A cysteine on one strand of the target sits in the patch this nanobody covers, with a methionine and a leucine nearby. The target is a translation elongation factor IF5A C-terminal domain-containing protein from Tylenchina, possibly just one domain of it. All structures and outcomes here are computed predictions, and none has been tested experimentally.

Target sequence: MDVPVVKRKEYQLLSINDDSYVSLMDLDTCETKDDLKLPEGQLGDEIKQAFEKDESSISLAVVAACGEEAILGWKTMTK

Starting nanobody: QVQLQESGGGLVQPGGSLRLSCAASGSTGRPVLMGWYRQTPGNQRELVATIMRFGMIKYADSLKGRFTISRENAENTVYLQMNSLKPEDTAIYYCKYLEVTRHHRVPEYWGQGTQVTVSS

Co-folded model of the target and the binder:
């Protein structure tokens, strides 16, 4: 039985649009990624509130497995 | 529509210096990042240096100490000072600009490129 490959990558949050899609930037290449929605519920609310306080310091943890991607966490980048 | 005008490329001997500039015009959004990438034939574009709106700067590790990026905020212009140039720095250098639109999208804009050739 093969173990699924799980990839975790952090992106800088650049924008939250009106449709709740987010624009992200790869921290190594500075390429943009804009195909994910902000999570519903408490996690999404926390991300939105944190981003409104400081738009320059938020990274999102994106986990990819089995052809699916999801935003599963966030943190501040200042330290 | 944003347009990017690059200048400052050319032919230089090893050990020489060049200063690239890129001016963005037609912007109606909120700037996020300006920067420089370079490309040799048959290879992907690689990051050289970027500067974020709030001043954060990133350099490719291999170029640290030889290249300096700077910005002139009033004119939406970014510069790349390239010192101690080596033949392996020969490439087309592209300016990149990111902004957040009023609809909260982040389009990427690229210049047409400027050739830098380091050769004796």
């Amino acid at each position: 039985m093969d173990v699924p490959v799980v990839k975790r990558k952090e992106y800088q949050l650049l924008s939250i649009n009106d449709d709740s899609y987010v624009s992200l930037m790869d921290l190594d290449t500075c390429e943009t990624k804009d195909d994910l929605k902000l999570p519903e519920g408490q996690l999404g609310d926390e991300i939105k509130q944190a981003f409104e306080k400081d738009e320059s310091s938020i990274s999102l943890a994106v986990v990819a497995a089995c052809g699916e991607e999801a935003i599963l966490g966030w943190k501040t980048m200042t330290k | 529509q944003v347009q990017l005008q690059e200048s400052g490329g050319g032919l230089v001997q090893p050990g020489g210096s060049l200063r690239l500039s890129c001016a963005a015009s037609g912007s109606t959004g909120r700037p996020v990042l300006m920067g420089w990438y370079r490309q040799t034939p048959g290879n992907q574009r690689e990051l050289v240096a970027t500067i974020m709106r709030f001043g954060m700067i990133k350099y490719a590790d291999s170029l640290k100490g030889r290249f300096t990026i700077s910005r002139e905020n009033a004119e939406n212009t970014v510069y790349l000072q390239m010192n101690s140039l080596k033949p392996e720095d020969t490439a087309i250098y592209y300016c990149k600009y990111l902004e957040v639109t009023r609809h909260h999208r982040v389009p990427e804009y690229w210049g047409q490129g400027t050739q830098v050739t380091v050769s004796s």

Numbering runs sequentially along each chain, with no antibody scheme. At the start, the binder's CDR1, CDR2 and framework gather around that cysteine, the target's C30, and nearby M25, while CDR3 reaches the target's L14, S15, N17 and T32. Every replacement is in the binder, and each variant is built on and compared with the working design, meaning the best one so far.

V32→F changes a CDR1 valine that rests against the target's L14. The variant's predicted hold on the target is looser. It has no reliably placed complex, so new contacts can't be read, but a phenyl ring may be too bulky for the space beside L14.

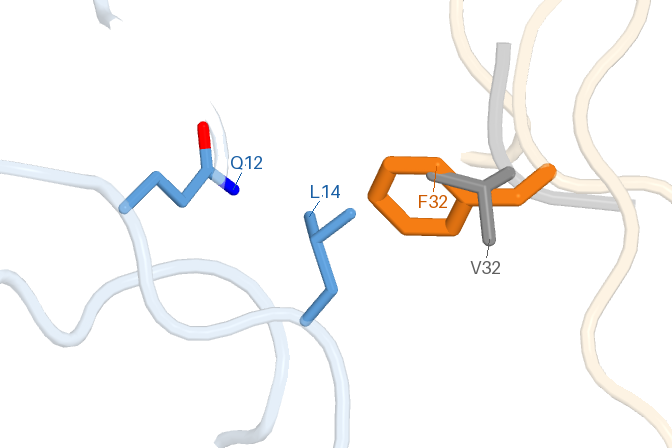
V32→F beside target Q12 and L14, with the old side chain gray, the new one orange and target residues blue. The close-ups each come from a single predicted structure, whose polar contacts are dashed; some don't hold up in repeat predictions, and the text doesn't count them.

R53→P + F54→N + V106→D alters two loops. In CDR2, R53 has no stable contact and F54 leans on the target's S56, while V106 in CDR3 lies against the target's L14 and S23. Predicted affinity falls sharply, and the binding mode becomes uncertain. Proline could distort CDR2, and the other two replacements put polar groups where nonpolar ones were packed, but their effects can't be separated.

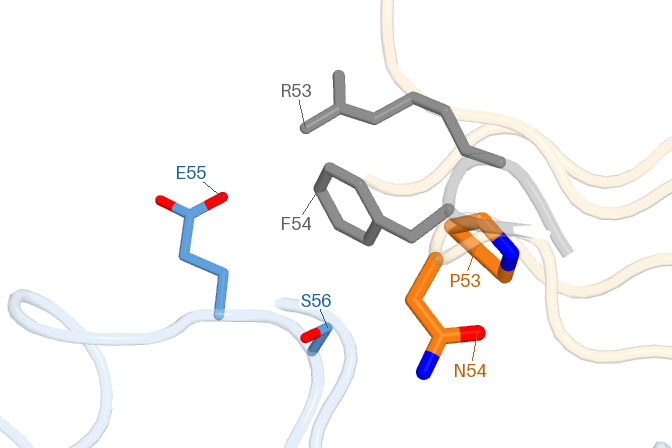
F54→N and R53→P laid onto the earlier design's pose, near target E55 and S56.

K96→T replaces a CDR3 lysine that hydrogen bonds to the backbone of the target's C30. This is predicted to leave a poorer binder, with no trustworthy pose. Threonine is probably too short to reach that backbone.

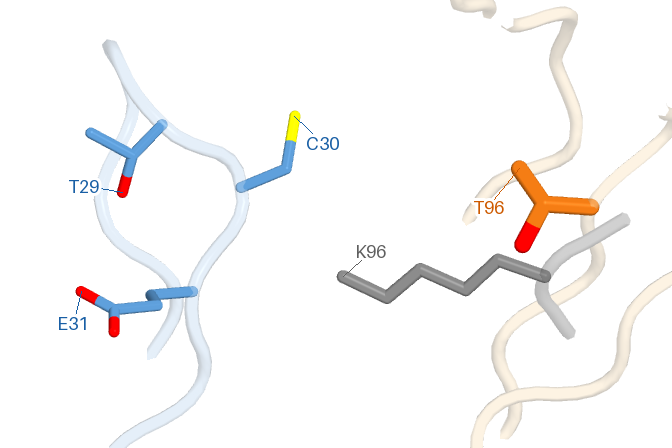
K96→T with target T29, C30 and E31.

K96→N puts an amide in place of the same lysine and its bond to the target's C30. It compromises predicted affinity, and the complex is again unresolved. Asparagine can donate hydrogen bonds, so polarity alone doesn't seem enough here. Lysine's length or charge may matter.

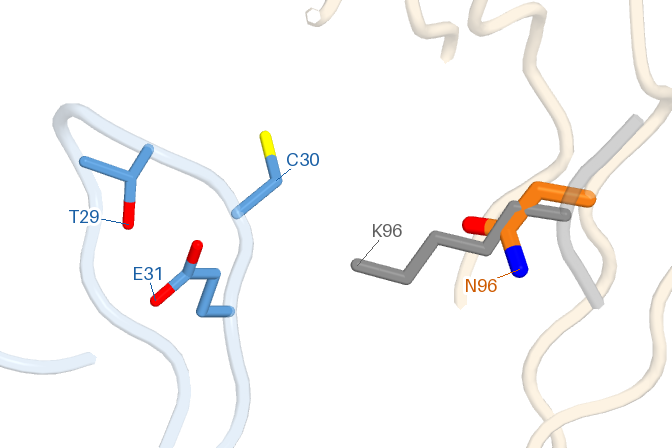
K96→N with target T29, C30 and E31.

H104→T changes a CDR3 residue whose backbone hydrogen bonds to the target's S15 and whose side chain sits against N17. In the prediction, the change seems to hurt, and no dependable pose emerges. Threonine branches close to the main chain, which might disturb the loop shape that the backbone bond needs.

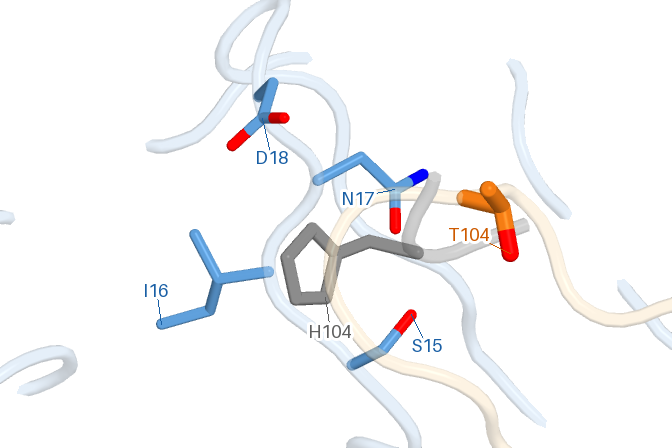
H104→T with target S15, I16, N17 and D18.

L33→M + L98→F + E108→D makes fairly conservative swaps in CDR1 and CDR3. L33 covers the target's M25 and C30, L98 touches its T32, and E108 hydrogen bonds to both the side chain and backbone of T32. Modelled binding is worse, with the nanobody's placement in doubt. A larger ring or a shortened acid could upset the fit around T32, though no single replacement can be blamed.

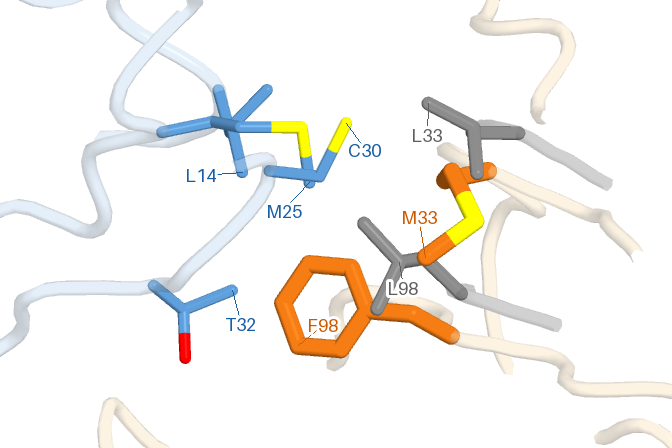
L98→F and L33→M with target L14, M25, C30 and T32.

L98→I, on its own, swaps the leucine touching the target's T32 for its isomer. The predicted hold is firmer, and this becomes the working design. I98 only grazes the target's M25, C30 and T32. Elsewhere, the binder's M52 picks up target L27, while its E108 lets go of T32 entirely. These contacts don't readily explain the gain, though the different branching may let the loops settle more comfortably.

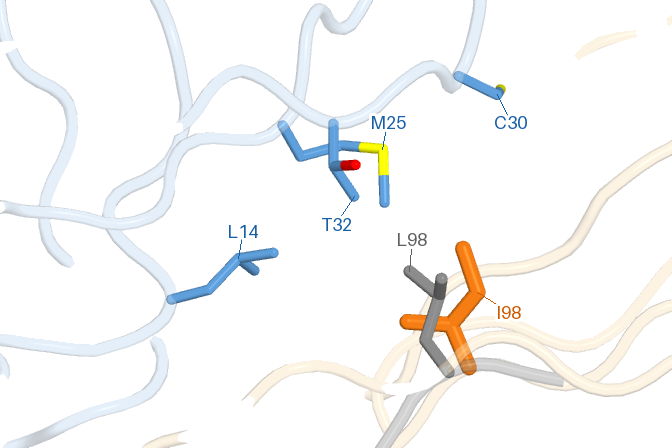
L98→I with target L14, M25, C30 and T32.

L33→W enlarges the side chain lying over the target's M25 and C30. Predicted affinity stays about where it was, so the working design keeps leucine. Tryptophan covers the same sulfur-bearing pair. The binder's V100 gains target S15 and its E108 regains a hydrogen bond to T32, but its L47 and K96 both lose C30. There appears to be room for a large hydrophobic group, with gains and losses roughly cancelling.

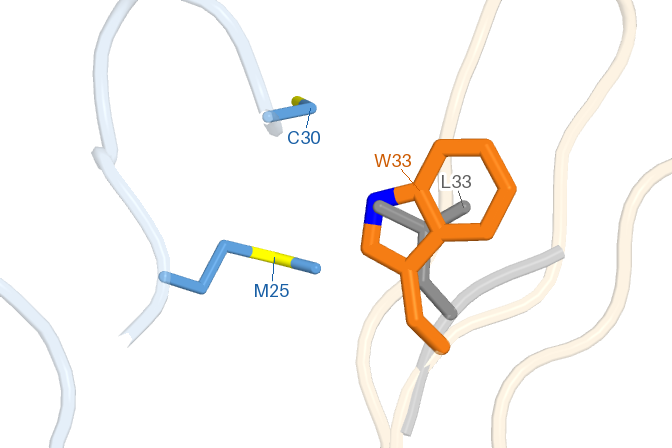
L33→W with target M25 and C30.

K96→V puts a small hydrophobic residue in place of the lysine bonded to the target's C30 backbone. This is predicted to make a much poorer binder, with no credible pose. All three substitutes here are shorter and uncharged, which suggests that reach or charge matters. The hydrogen bond can't be the whole story, since the tryptophan variant loses it at little apparent cost.

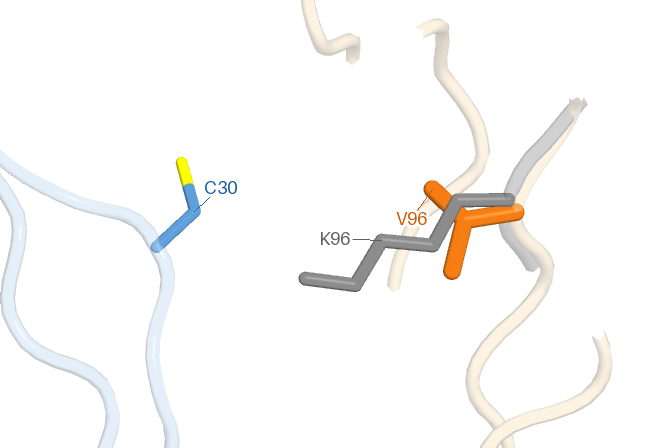
K96→V with target C30.

L33→G removes the side chain covering the target's M25 and C30. It severely compromises predicted affinity, and the model can't settle on a complex. Given that leucine and tryptophan both serve, the likely need is for nonpolar bulk over this patch. Glycine may also loosen the loop.

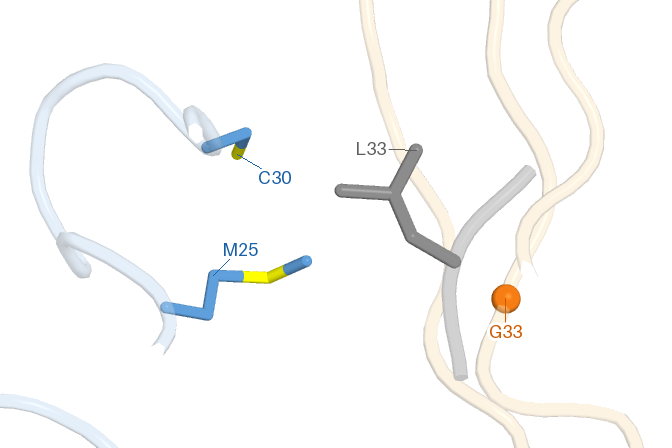
L33→G with target M25 and C30.

R53→A trims a CDR2 arginine that has no lasting contact with the target. The change seems to help predicted binding, and it joins L98→I in the working design. Alanine makes no steady contact either. The binder's V32 gains target M25, while its K58 loses D28 and its V106 loses S23. The benefit looks indirect, perhaps because CDR2 sits more easily without a long, charged side chain.

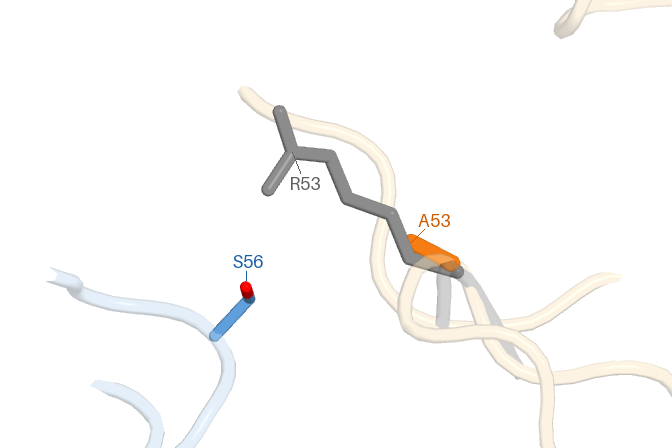
R53→A with target S56.

L33→R + F54→M + K58→G changes one CDR1 and two CDR2 positions. L33 covers the target's M25 and C30, F54 now lies against its Q12 and M77, and K58 brushes D28 and C30. Modelled binding is far worse, and the pose is unreliable. Putting a charge on the hydrophobic patch is a plausible cause, but losing the aromatic ring or adding a flexible glycine could also contribute.

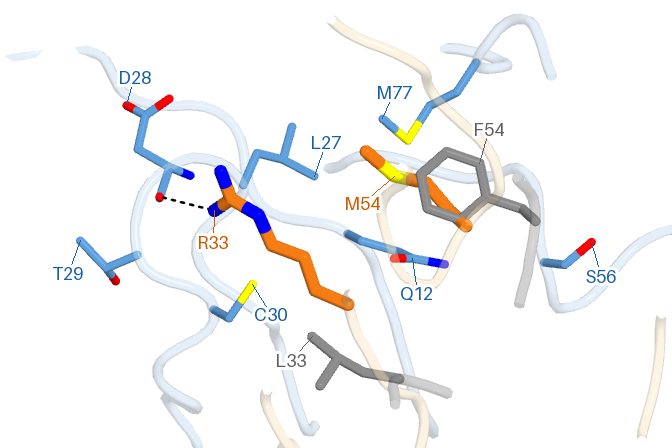
F54→M and L33→R with target Q12, L27, D28, T29, C30, S56 and M77.

V32→A shrinks the valine now touching the target's L14 and M25. The predicted hold is neither appreciably firmer nor looser, and valine stays. Alanine keeps only M25. The binder's M52 gains target C30 and its F54 gains S57, while its R30 loses a salt bridge to E55 and its H104 loses N17. Taken with the phenylalanine variant, this suggests that the position tolerates shrinking more readily than enlarging.

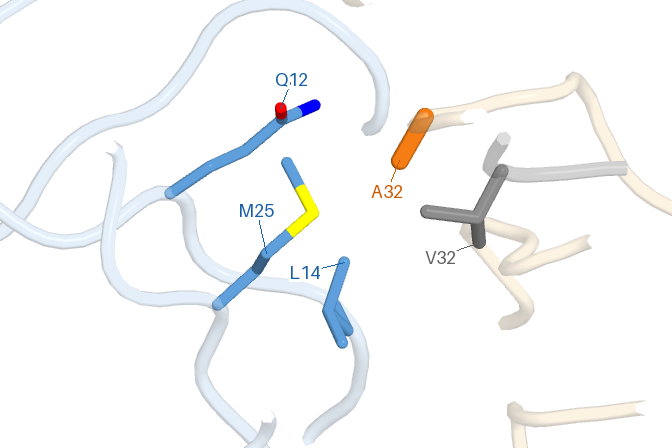
V32→A with target Q12, L14 and M25.

I98→H brings a polar ring to where isoleucine lightly touches the target's M25 and C30. Predicted affinity falls steeply. Histidine meets the target's T32, but the whole pose shifts, and the binder loses the R30 salt bridge to target E55 and the H104 contact with target N17. Leucine also touched T32, so that contact is unlikely to be the problem. More probably, this spot needs a compact aliphatic shape to keep the nanobody seated.

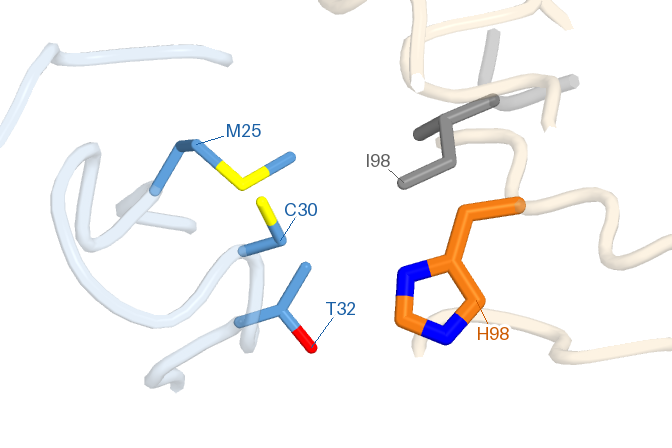
I98→H with target M25, C30 and T32.

G55→D + P107→L + E108→H changes one CDR2 and two CDR3 residues, none of which has a steady target contact at this point. The result is predicted to be a better binder, and all three are carried forward. H108 packs against the target's T32 and hydrogen bonds to it, D55 just reaches the target's K79, and L107 stays out of contact. The binder's M52 gains target C30 and its F54 gains S57 and T78, while its V32 loses M25. Renewed contact with T32 and an acid near a lysine both make chemical sense, but the credit belongs to the set.

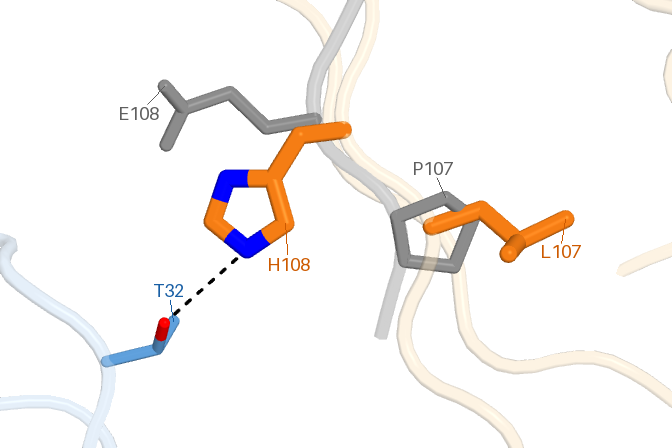
E108→H and P107→L with target T32.

A53→R restores the original arginine where alanine now skims the target's Q12 and S56. It compromises predicted affinity, so alanine stays. This happens even though arginine packs against both residues and hydrogen bonds to the side chain and backbone of S56. The contacts don't explain the loss, but ordering and desolvating a flexible, charged side chain may cost more than those bonds return. Alanine has now come out ahead in two backgrounds.

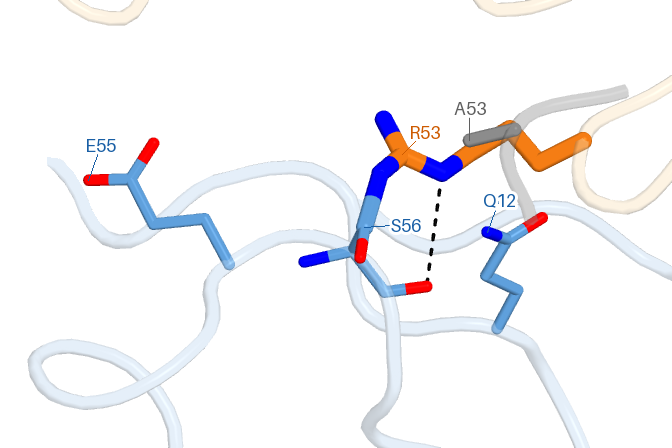
A53→R with target Q12, E55 and S56.

H104→G removes the ring lying against the target's I16 and N17, at the residue whose backbone bonds to S15. The change seems to do next to nothing for predicted binding, and histidine is retained. Glycine keeps the backbone bond. The binder's R30 gains a hydrogen bond to the backbone of target E55 and its V106 gains L14, while its F54 loses T78. The ring therefore looks dispensable, and threonine's earlier penalty more likely reflects its branched shape.

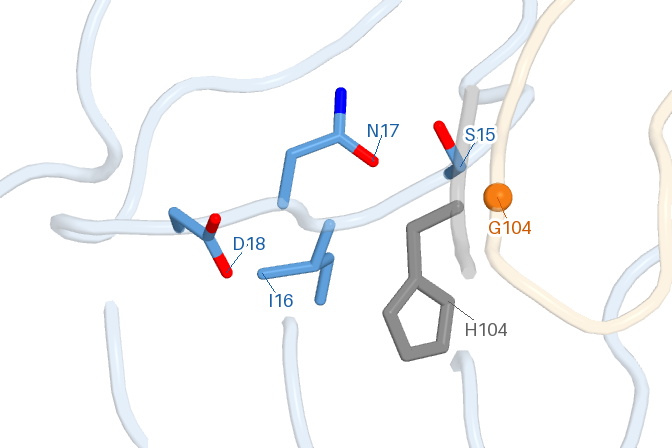
H104→G with target S15, I16, N17 and D18.

K58→R keeps the positive charge at a CDR2 position that touches the target's C30. Modelled binding is essentially unaffected, and lysine stays. Arginine keeps C30, adds packing against the target's D28 and hydrogen bonds to its backbone. Those additions may be too exposed to water to be worth much.

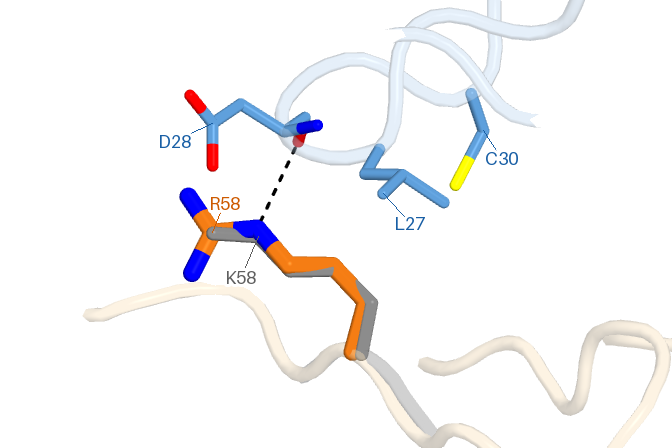
K58→R with target L27, D28 and C30.

The best design overall carries R53→A + G55→D + L98→I + P107→L + E108→H. It is predicted to bind far better than the starting nanobody, and its interface is modelled with confidence.

Final sequence: QVQLQESGGGLVQPGGSLRLSCAASGSTGRPVLMGWYRQTPGNQRELVATIMAFDMIKYADSLKGRFTISRENAENTVYLQMNSLKPEDTAIYYCKYIEVTRHHRVLHYWGQGTQVTVSS

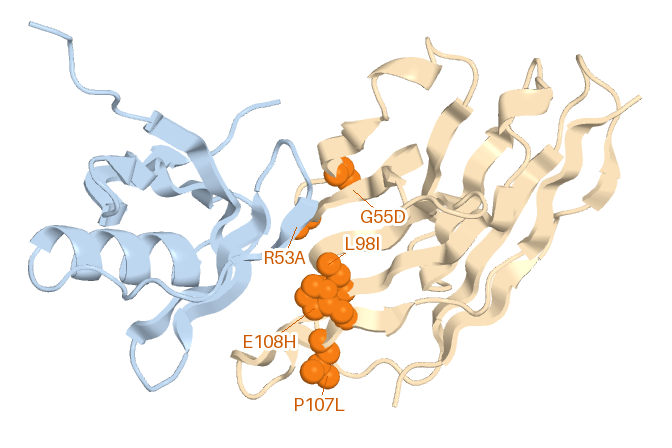
The final complex, with the target pale blue, the binder pale orange and side chains that differ from the start as orange spheres.

For this target, the predictions favor a mostly nonpolar cover over C30 and M25. The binder's L33 and M52 touch both, with L47, T50 and K58 also surrounding the cysteine. Position 33 needs hydrophobic bulk, and leucine or tryptophan will do. Beside that core, the binder's V32 and V100 meet target L14, while its F54 and M56 cover the region around target M77, although of these only position 32 was changed alone. It does best with a small side chain.

Around the edge, the favored design has binder R30 paired with target E55, the backbone of binder position 104 bonded to target S15, and binder H108 on target T32, the last supported only as part of a combined change. Histidine or glycine suits position 104, and lysine or arginine suits 58. The predictions also favor isoleucine at 98, alanine at 53 and lysine at 96, even though none has a firm target contact in the final model.

In the binder, they argue against phenylalanine at 32, glycine at 33, arginine at 53, short neutral residues at 96, histidine at 98 and threonine at 104. Extra hydrogen bonds at the rim bring no predicted gain in either arginine variant, so a well-seated hydrophobic core looks like the better priority.